Scientist: A loop aspartate, contacted by several binder side chains, stands out in this site on bacterial xylose isomerase. The target sequence is: MHYPPIPDPLKIAEMNAKLGKHDLSISAHGVQSFTKDHQKNKAFFEFAKKAGIRNISANPENDSFESLNRLVAEYDIRIAIHNHGPGALYDAPLDALKAVAGFDKRIGFCADLGHYIRSGVDPVEVIYQLADRLYGVHLKDFAEQKKKTEGVIIGRGHLDVEGVFKALKKIGFPADGALSLEYEENPKDPMEDIRTCLNVAAEAAQRAARS

The starting nanobody is: EVQLVESGGGLVQPGGSLRLSCAASGFDFDVRSMYWVRQAPGKGLEWVATILAKGGPADYVDSVKGRFTISRDNAKKSLYLQMNSLRAEDTAVYYCARYRRYSSGGASGGLEGLYRGQGTLVTVSS

Backbone model:
């Protein structure tokens, strides 16, 4: 039996609904590309609204923002821009915030925490620096703080999982924000590892709520 | 209740200096990016400077780069703007600001989404 890749937010939402609760809604739909084609962008927002998606994970083209600015307001749906990889426009928090500063506040970011670990950057500091426009977080952990390294169960590497939840609480991360687990290891039987990751996340969230 | 109280404005000759202060209360100051914006007589709001949370990087509108410095003291919950080499076009009411907390259906981007104090007047006149 092969488990679908973790970047499928619908599968994450299904698993969390079975574990009894909260705030992993159907909030992301893979990484959506947007262009200057307003009608095509609008069609996706229509789909997202009907699907109950509150946060669209996106990698928009630079000339899409006039269209997206209108659509986020019209549909009351957030954009969470991914900050992947070296050379990405939105890699540094200040550059990311500058790129969208003139647009509707619903245009914001998803922080891929594994990227920051591999870059030697503290993921918790990134959460604070993106706070004004942070609408998505991908939980991912790695064995080492370098470009090539192995994924591990969250909390068993360099990710301060409790620190992440404390930061999200402190910045007022939206209750309907996109919080996703990204786990790409153990393809033979990934479901046990995923359940372990979810238990780690739940316990860390409980400790953060009590602090 | 969120409060931002600006001070330090006044009348100064061109080439002079002023230091603006902003006392913040009612929110977790150290985890929020902070802004200075200004409104010249008869004009709209203009972004001046940003400093990210936790003493992160800062950036400025081009017209003030090299003359103005934004800084913060997280322990004192205070934001500062050091203004040097002042020019007549810097005459404005200066506001300390932060973005409002997100809420569905009401979020506004740009300068309209900022919560700001009552401001402090800076007049640069020969």
């Amino acid at each position: 039996m092969h488990y679908p890749p973790i970047p499928d937010p619908l599968k994450i939402a299904e698993m969390n609904a079975k574990l009894g609760k909260h705030d992993l809604s159907i909030s992301a739909h893979g990484v959506q590309s947007f262009t200057k084609d307003h009608q095509k962008n609008k069609a996706f927002f229509e789909f997202a609204k009907k699907a109950g998606i509150r946060n669209i994970s996106a990698n928009p083209e630079n000339d899409s923002f006039e269209s997206l600015n209108r659509l986020v307001a019209e549909y009351d749906i957030r954009i969470a821009i991914h900050n992947h990889g070296p050379g990405a426009l939105y890699d540094a928090p200040l550059d990311a915030l500058k790129a969208v500063a003139g647009f509707d506040k619903r245009i914001g970011f998803c922080a891929d925490l594994g990227h920051y670990i591999r870059s030697g950057v503290d993921p918790v500091e990134v959460i604070y620096q993106l706070a004004d426009r942070l609408y998505g977080v991908h939980l991912k952990d790695f064995a080492e703080q370098k470009k090539k390294t192995e994924g591990v169960i969250i909390g068993r590497g360099h990710l301060d999982v409790e620190g992440v939840f404390k930061a999200l609480k402190k910045i007022g991360f939206p209750a309907d924000g996109a919080l996703s687990l990204e786990y790409e290891e153990n393809p033979k039987d990934p479901m046990e590892d995923i359940r372990t990751c979810l238990n780690v996340a739940a316990e860390a969230a409980q400790r953060a709520a009590r602090s | 209740e969120v409060q931002l109280v600006e001070s330090g404005g006044g009348l100064v000759q061109p080439g002079g200096s002023l230091r603006l202060s902003c006392a913040a209360s009612g929110f977790d100051f150290d985890v929020r990016s902070m802004y200075w914006v200004r409104q010249a007589p008869g004009k709209g709001l203009e972004w001046v400077a940003t400093i990210l949370a936790k003493g992160g990087p800062a950036d400025y509108v081009d017209s003030v780069k090299g003359r103005f410095t934004i800084s913060r003291d997280n322990a004192k919950k205070s934001l500062y703007l050091q203004m040097n080499s002042l020019r007549a076009e810097d005459t404005a009411v200066y506001y300390c600001a932060r973005y409002r907390r997100y809420s569905s259906g009401g979020a506004s981007g740009g300068l309209e989404g900022l919560y700001r104090g009552q401001g402090t007047l800076v007049t640069v006149s020969s």

How do they meet?

Colleague: All structures and binding effects here are computed, not measured, and may be mistaken. Numbering is sequential along each chain, with no antibody scheme. That aspartate is the target's Asp132, which meets the binder's Arg32, Tyr35 and Tyr99. The binder's CDR2 lies against helices carrying Leu94, Lys98, Tyr128 and Gln129, while CDR3 reaches the target loop around Lys105. Each mutant is built on and compared with the template, the best binder so far.

Scientist: What does Asp59Ser do?

Colleague: It scores below the template. Asp59 in CDR2 rests against the target's Leu94 and forms a salt bridge with Lys98. The mutant has no reliable pose, but serine's lack of charge is a plausible cause.

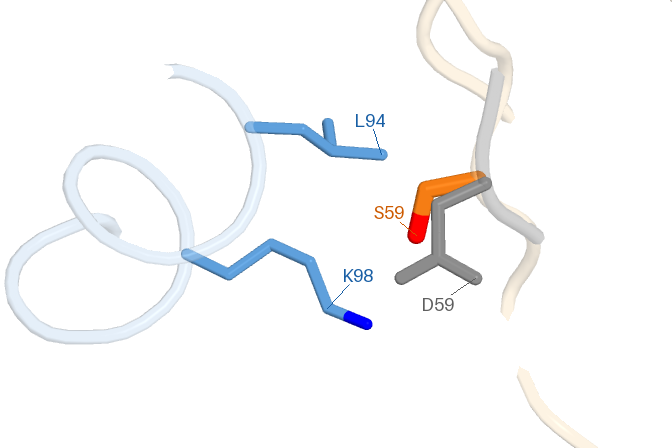
Asp59Ser is shown with the old side chain in gray, the new one in orange, and target Leu94 and Lys98 in blue. Only one of the repeated predictions is pictured each time, with dashes for its possible hydrogen bonds; the text goes by what most predictions agree on, which may be fewer bonds.

Scientist: And Gly56Ser + Tyr99Asp?

Colleague: The pair is predicted to be deleterious. In the template, CDR2's Gly56 grazes target Gln129, and CDR3's Tyr99 lies against Asp132. A second carboxylate might repel Asp132, but the mutant's pose is uncertain and the two effects can't be separated.

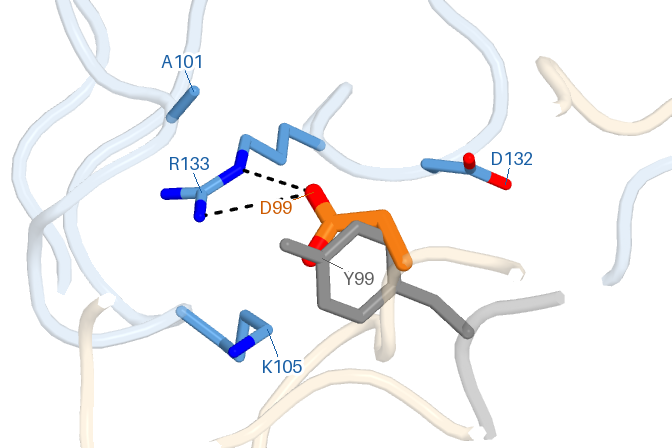
Tyr99Asp is shown with target Ala101, Lys105, Asp132 and Arg133.

Scientist: How about Ser33Asn + Gly106Ser?

Colleague: That scores far above the template and replaces it. Ser33 in CDR1 only brushes the target, whereas Asn33 sits against Gln129 and hydrogen-bonds to its backbone. The binder's Ala53 also gains packing and a backbone hydrogen bond with Gln129. Position 106 in CDR3 has no lasting contact either way, so the longer reach of asparagine's amide is a possible explanation, though neither substitution is tested alone.

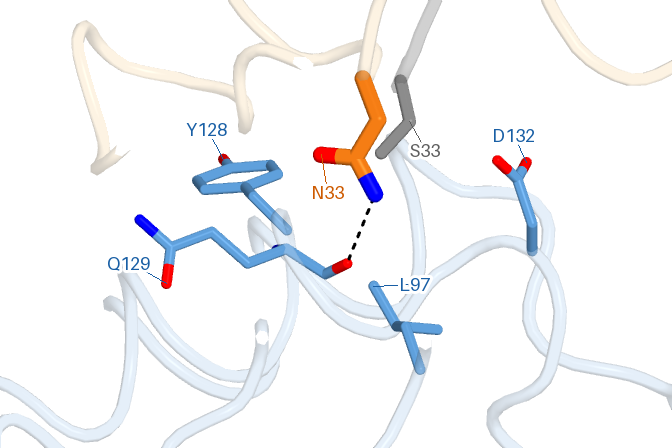
Ser33Asn appears beside target Leu97, Tyr128, Gln129 and Asp132.

Scientist: What happens with Gly110Tyr?

Colleague: It is predicted to diminish binding. Gly110 in CDR3 skims target Gly102 and Phe103, while tyrosine settles against Ala101 with a hydrogen bond between backbones. The binder's Asn33 and Tyr35 gain hydrogen bonds to Asp132, but Arg32 loses its salt bridge there, and Asn33 and Ala53 stop packing against Gln129. Those losses apparently outweigh the gains.

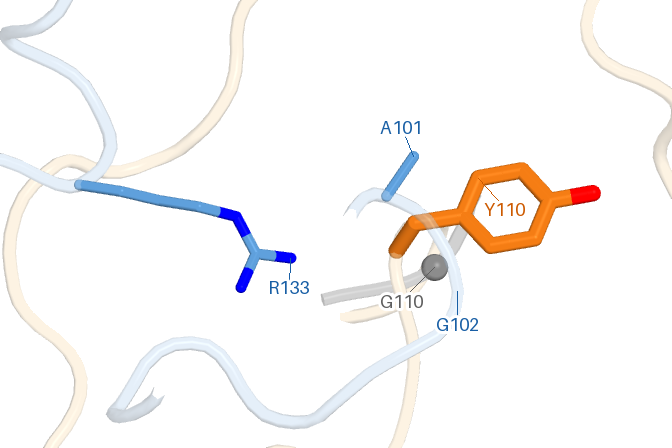
Gly110Tyr is drawn with target Ala101, Gly102 and Arg133.

Scientist: And Val31Asp?

Colleague: It scores far below the template. Val31 in CDR1 nestles against target Tyr128 and Lys170. No dependable pose emerges for aspartate, but I infer that the ring and the lysine's hydrocarbon stem suit a nonpolar neighbor, despite the nearby positive charge.

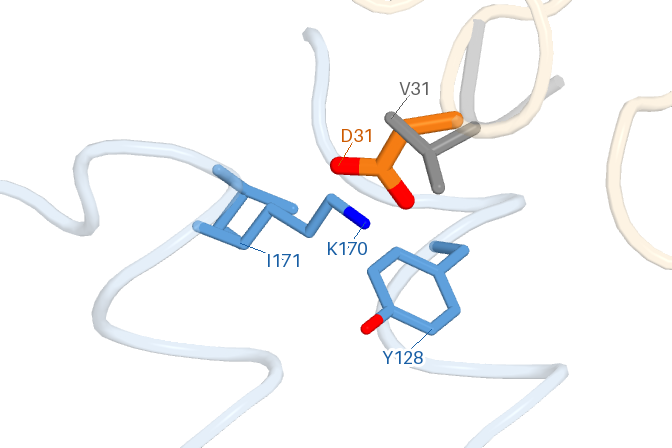
Val31Asp is laid onto the earlier design's pose beside target Tyr128, Lys170 and Ile171.

Scientist: What about Tyr99Lys + Gly110Tyr?

Colleague: Together they are predicted to be strongly deleterious. They replace the ring lying against target Asp132 and the glycine near Gly102, and the new contacts are unclear. Gly110Tyr alone costs less, which suggests that Lys99 adds harm in this pairing, although its charge complements Asp132.

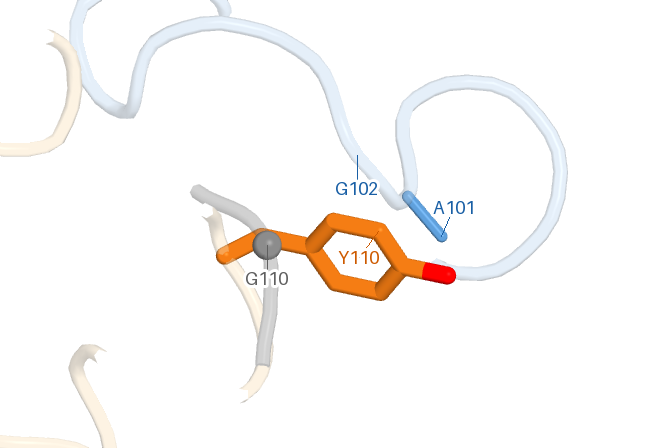
Gly110Tyr is overlaid on the earlier design's pose with target Ala101 and Gly102.

Scientist: How does Arg100Trp fare?

Colleague: It is predicted to diminish binding sharply. Arg100 in CDR3 makes a backbone hydrogen bond to target Lys105. Tryptophan could in principle keep that bond, and the mutant can't be placed reliably, so the contacts don't explain the drop.

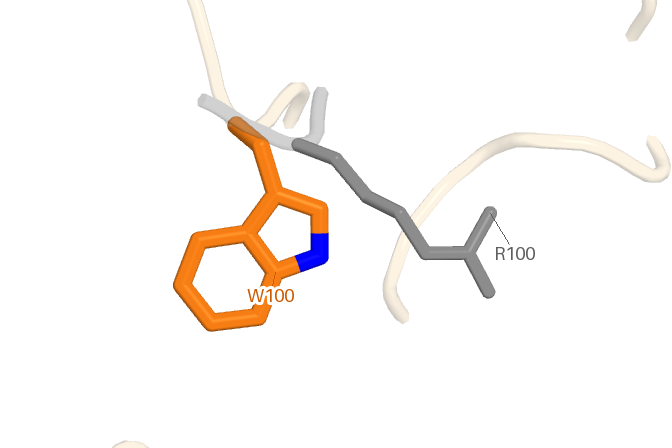
Arg100Trp is laid onto the earlier design's pose, with no target residue close enough to draw.

Scientist: And Tyr99Asn?

Colleague: This mutant scores below the template. Asparagine keeps the contact with target Asp132 and adds a hydrogen bond. However, the binder's Ala53 loses its packing against Gln129, and its Gly109 loses a backbone hydrogen bond with Phe103. The tyrosine ring may help hold the surrounding loops in place.

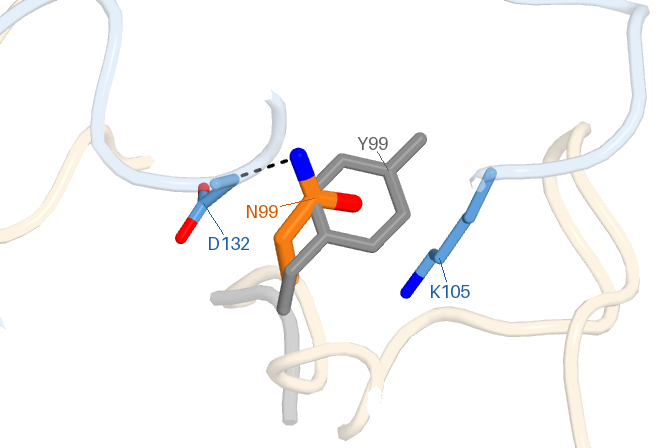
Tyr99Asn is shown near target Lys105 and Asp132.

Scientist: What does Val31Ile do?

Colleague: It is predicted to be beneficial and joins the template. Isoleucine touches the same target residues, Tyr128 and Lys170. Its extra carbon probably fills the space better, consistent with the nonpolar preference that Val31Asp suggests.

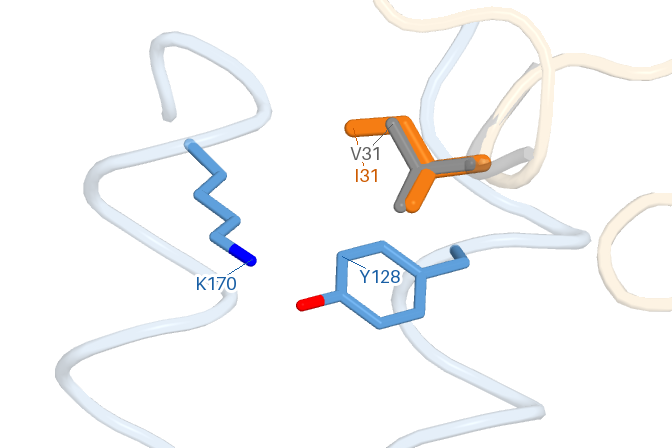
Val31Ile appears with target Tyr128 and Lys170.

Scientist: How about Gly56Ala + Arg101Thr?

Colleague: The pair scores below the template. Position 56 still only grazes target Gln129. Arg101 in CDR3 forms a salt bridge with Asp132 and leans on Ile171, whereas threonine merely brushes Lys105. The binder's Asn33 also loses packing against Gln129. The missing salt bridge may matter, but this pair doesn't isolate it.

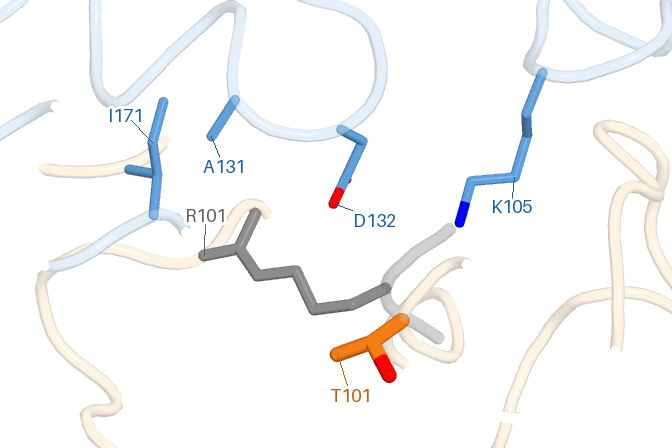
Arg101Thr is drawn with target Lys105, Ala131, Asp132 and Ile171.

Scientist: And Asn33Leu?

Colleague: That is predicted to be highly deleterious. Leucine is about asparagine's size, but its side chain cannot hydrogen-bond to the backbone of target Gln129. This suggests the polar amide matters, although the mutant has no trustworthy pose.

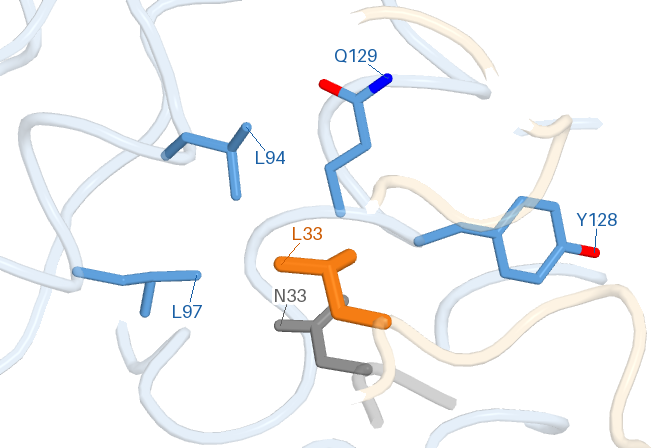
Asn33Leu is shown among target Leu94, Leu97, Tyr128 and Gln129.

Scientist: What happens with Ala107Trp?

Colleague: It is predicted to boost binding, and the mutant becomes the template. This CDR3 position keeps its backbone-to-backbone hydrogen bond with target Lys105 and now also packs against Lys105 and Arg106. A broad indole ring plausibly suits those long, positively charged side chains.

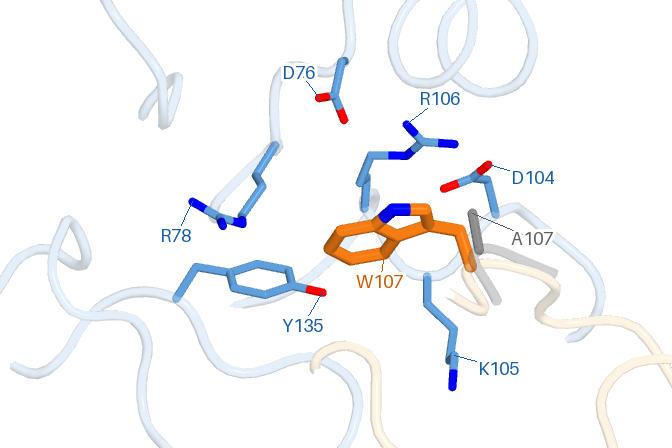
Ala107Trp appears with target Asp76, Arg78, Asp104, Lys105, Arg106 and Tyr135.

Scientist: What about Ala53Asn + Trp107Gly?

Colleague: It scores far below the template. Position 53 in CDR2 trades its contacts with target Tyr128 and Gln129 for a hydrogen bond to Glu125, while Gly107 only skims the Lys105 loop. The binder's Tyr35 and Tyr99 gain contacts, but Leu52 and Lys54 lose some, and its Lys65 approaches the like-charged target Lys98. Either substitution could be responsible.

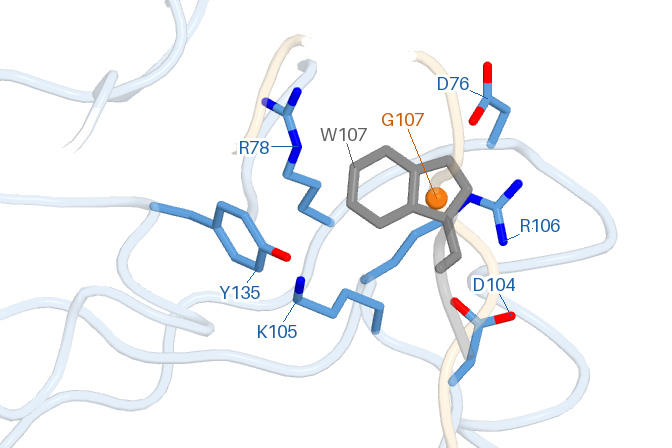
Trp107Gly is shown with target Asp76, Arg78, Asp104, Lys105, Arg106 and Tyr135.

Scientist: And Asp59Tyr + Trp107Gly?

Colleague: This combination is predicted to diminish binding greatly. Tyr59 still lies against target Leu94 and Lys98 but cannot form the salt bridge. Gly107 loses the tryptophan's packing and backbone hydrogen bond, and the binder's Gly109 loses its backbone bond to Gly102. New contacts from Tyr99 and Arg101 apparently don't compensate, and each substitution's share is unknown.

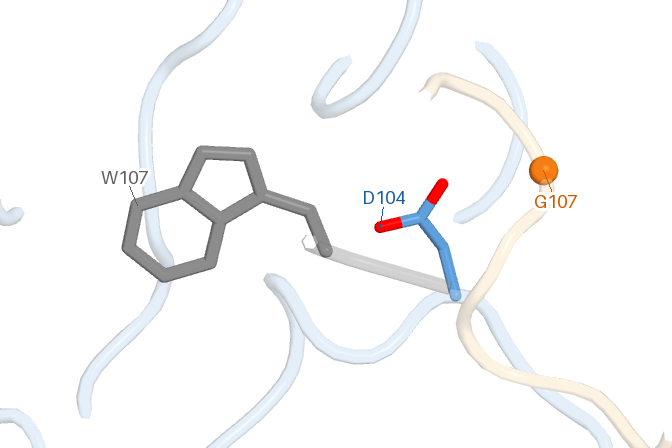
Trp107Gly is drawn near target Asp104, with the old binder laid onto the new pose.

Scientist: How does Arg101Ile fare?

Colleague: It scores far below the template. The salt bridge to target Asp132 disappears, and isoleucine finds no stable partner. The binder's Tyr99 and Trp107 gain packing, while Ala53 loses some. Alongside the mutant carrying Thr101, this suggests the position needs a long, positive side chain.

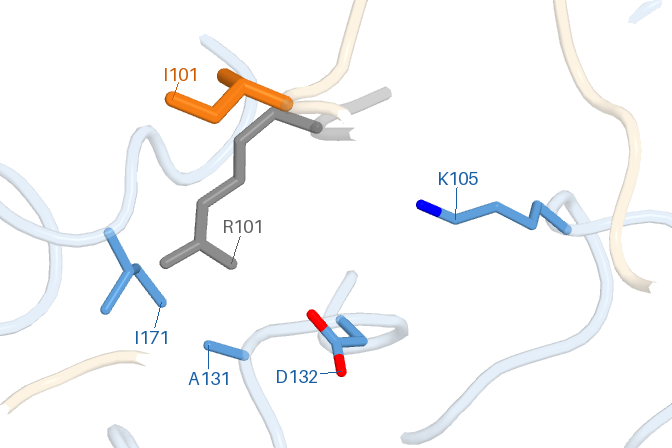
Arg101Ile appears with target Lys105, Ala131, Asp132 and Ile171.

Scientist: What does Pro57Tyr do?

Colleague: It is predicted to be strongly deleterious. Pro57 in CDR2 rests on target Leu94. Tyrosine might crowd that spot or loosen a loop that proline stiffens, but its pose is too uncertain to tell.

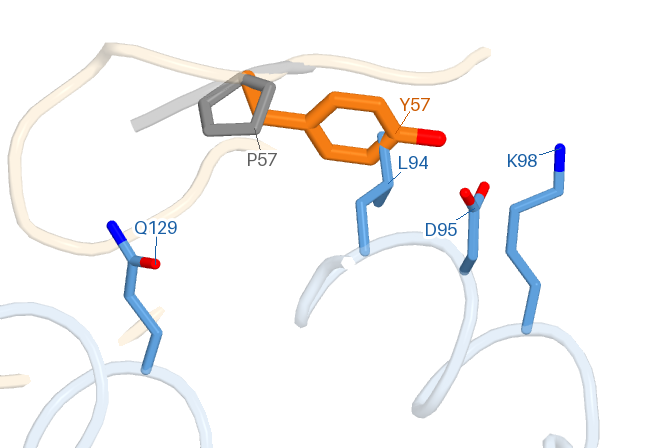
Pro57Tyr is laid onto the earlier design's pose beside target Leu94, Asp95, Lys98 and Gln129.

Scientist: Which design ranks highest overall?

Colleague: The one carrying Val31Ile + Ser33Asn + Gly106Ser + Ala107Trp. It scores far above the start and has a confidently predicted interface. Its sequence is: EVQLVESGGGLVQPGGSLRLSCAASGFDFDIRNMYWVRQAPGKGLEWVATILAKGGPADYVDSVKGRFTISRDNAKKSLYLQMNSLRAEDTAVYYCARYRRYSSGSWSGGLEGLYRGQGTLVTVSS

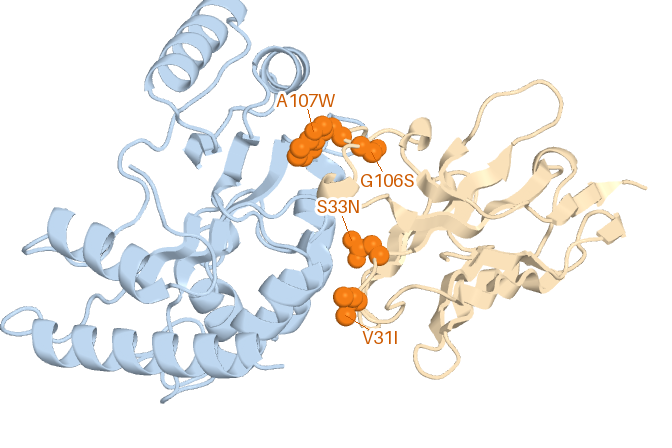
The whole final complex shows the target in pale blue and the binder in pale orange, with side chains that differ from the start as orange spheres.

Scientist: So what does this target want from a binder?

Colleague: The predictions favor arginines at binder positions 32 and 101 to pair with target Asp132, and aspartate at 59 to pair with Lys98. Along the target's helices, they favor nonpolar Ile31 against Tyr128, the amide of Asn33 at Gln129's backbone, and compact Pro57 on Leu94, with Leu52, Ala53 and Lys54 completing the packing. In CDR3, they favor a large aromatic at 107 against target Lys105 and Arg106, and keeping Tyr99, Arg100 and Gly110. They disfavor a negative charge at 31, leucine at 33, tyrosine at 57 or 110, and losing a salt bridge, even when new contacts appear elsewhere.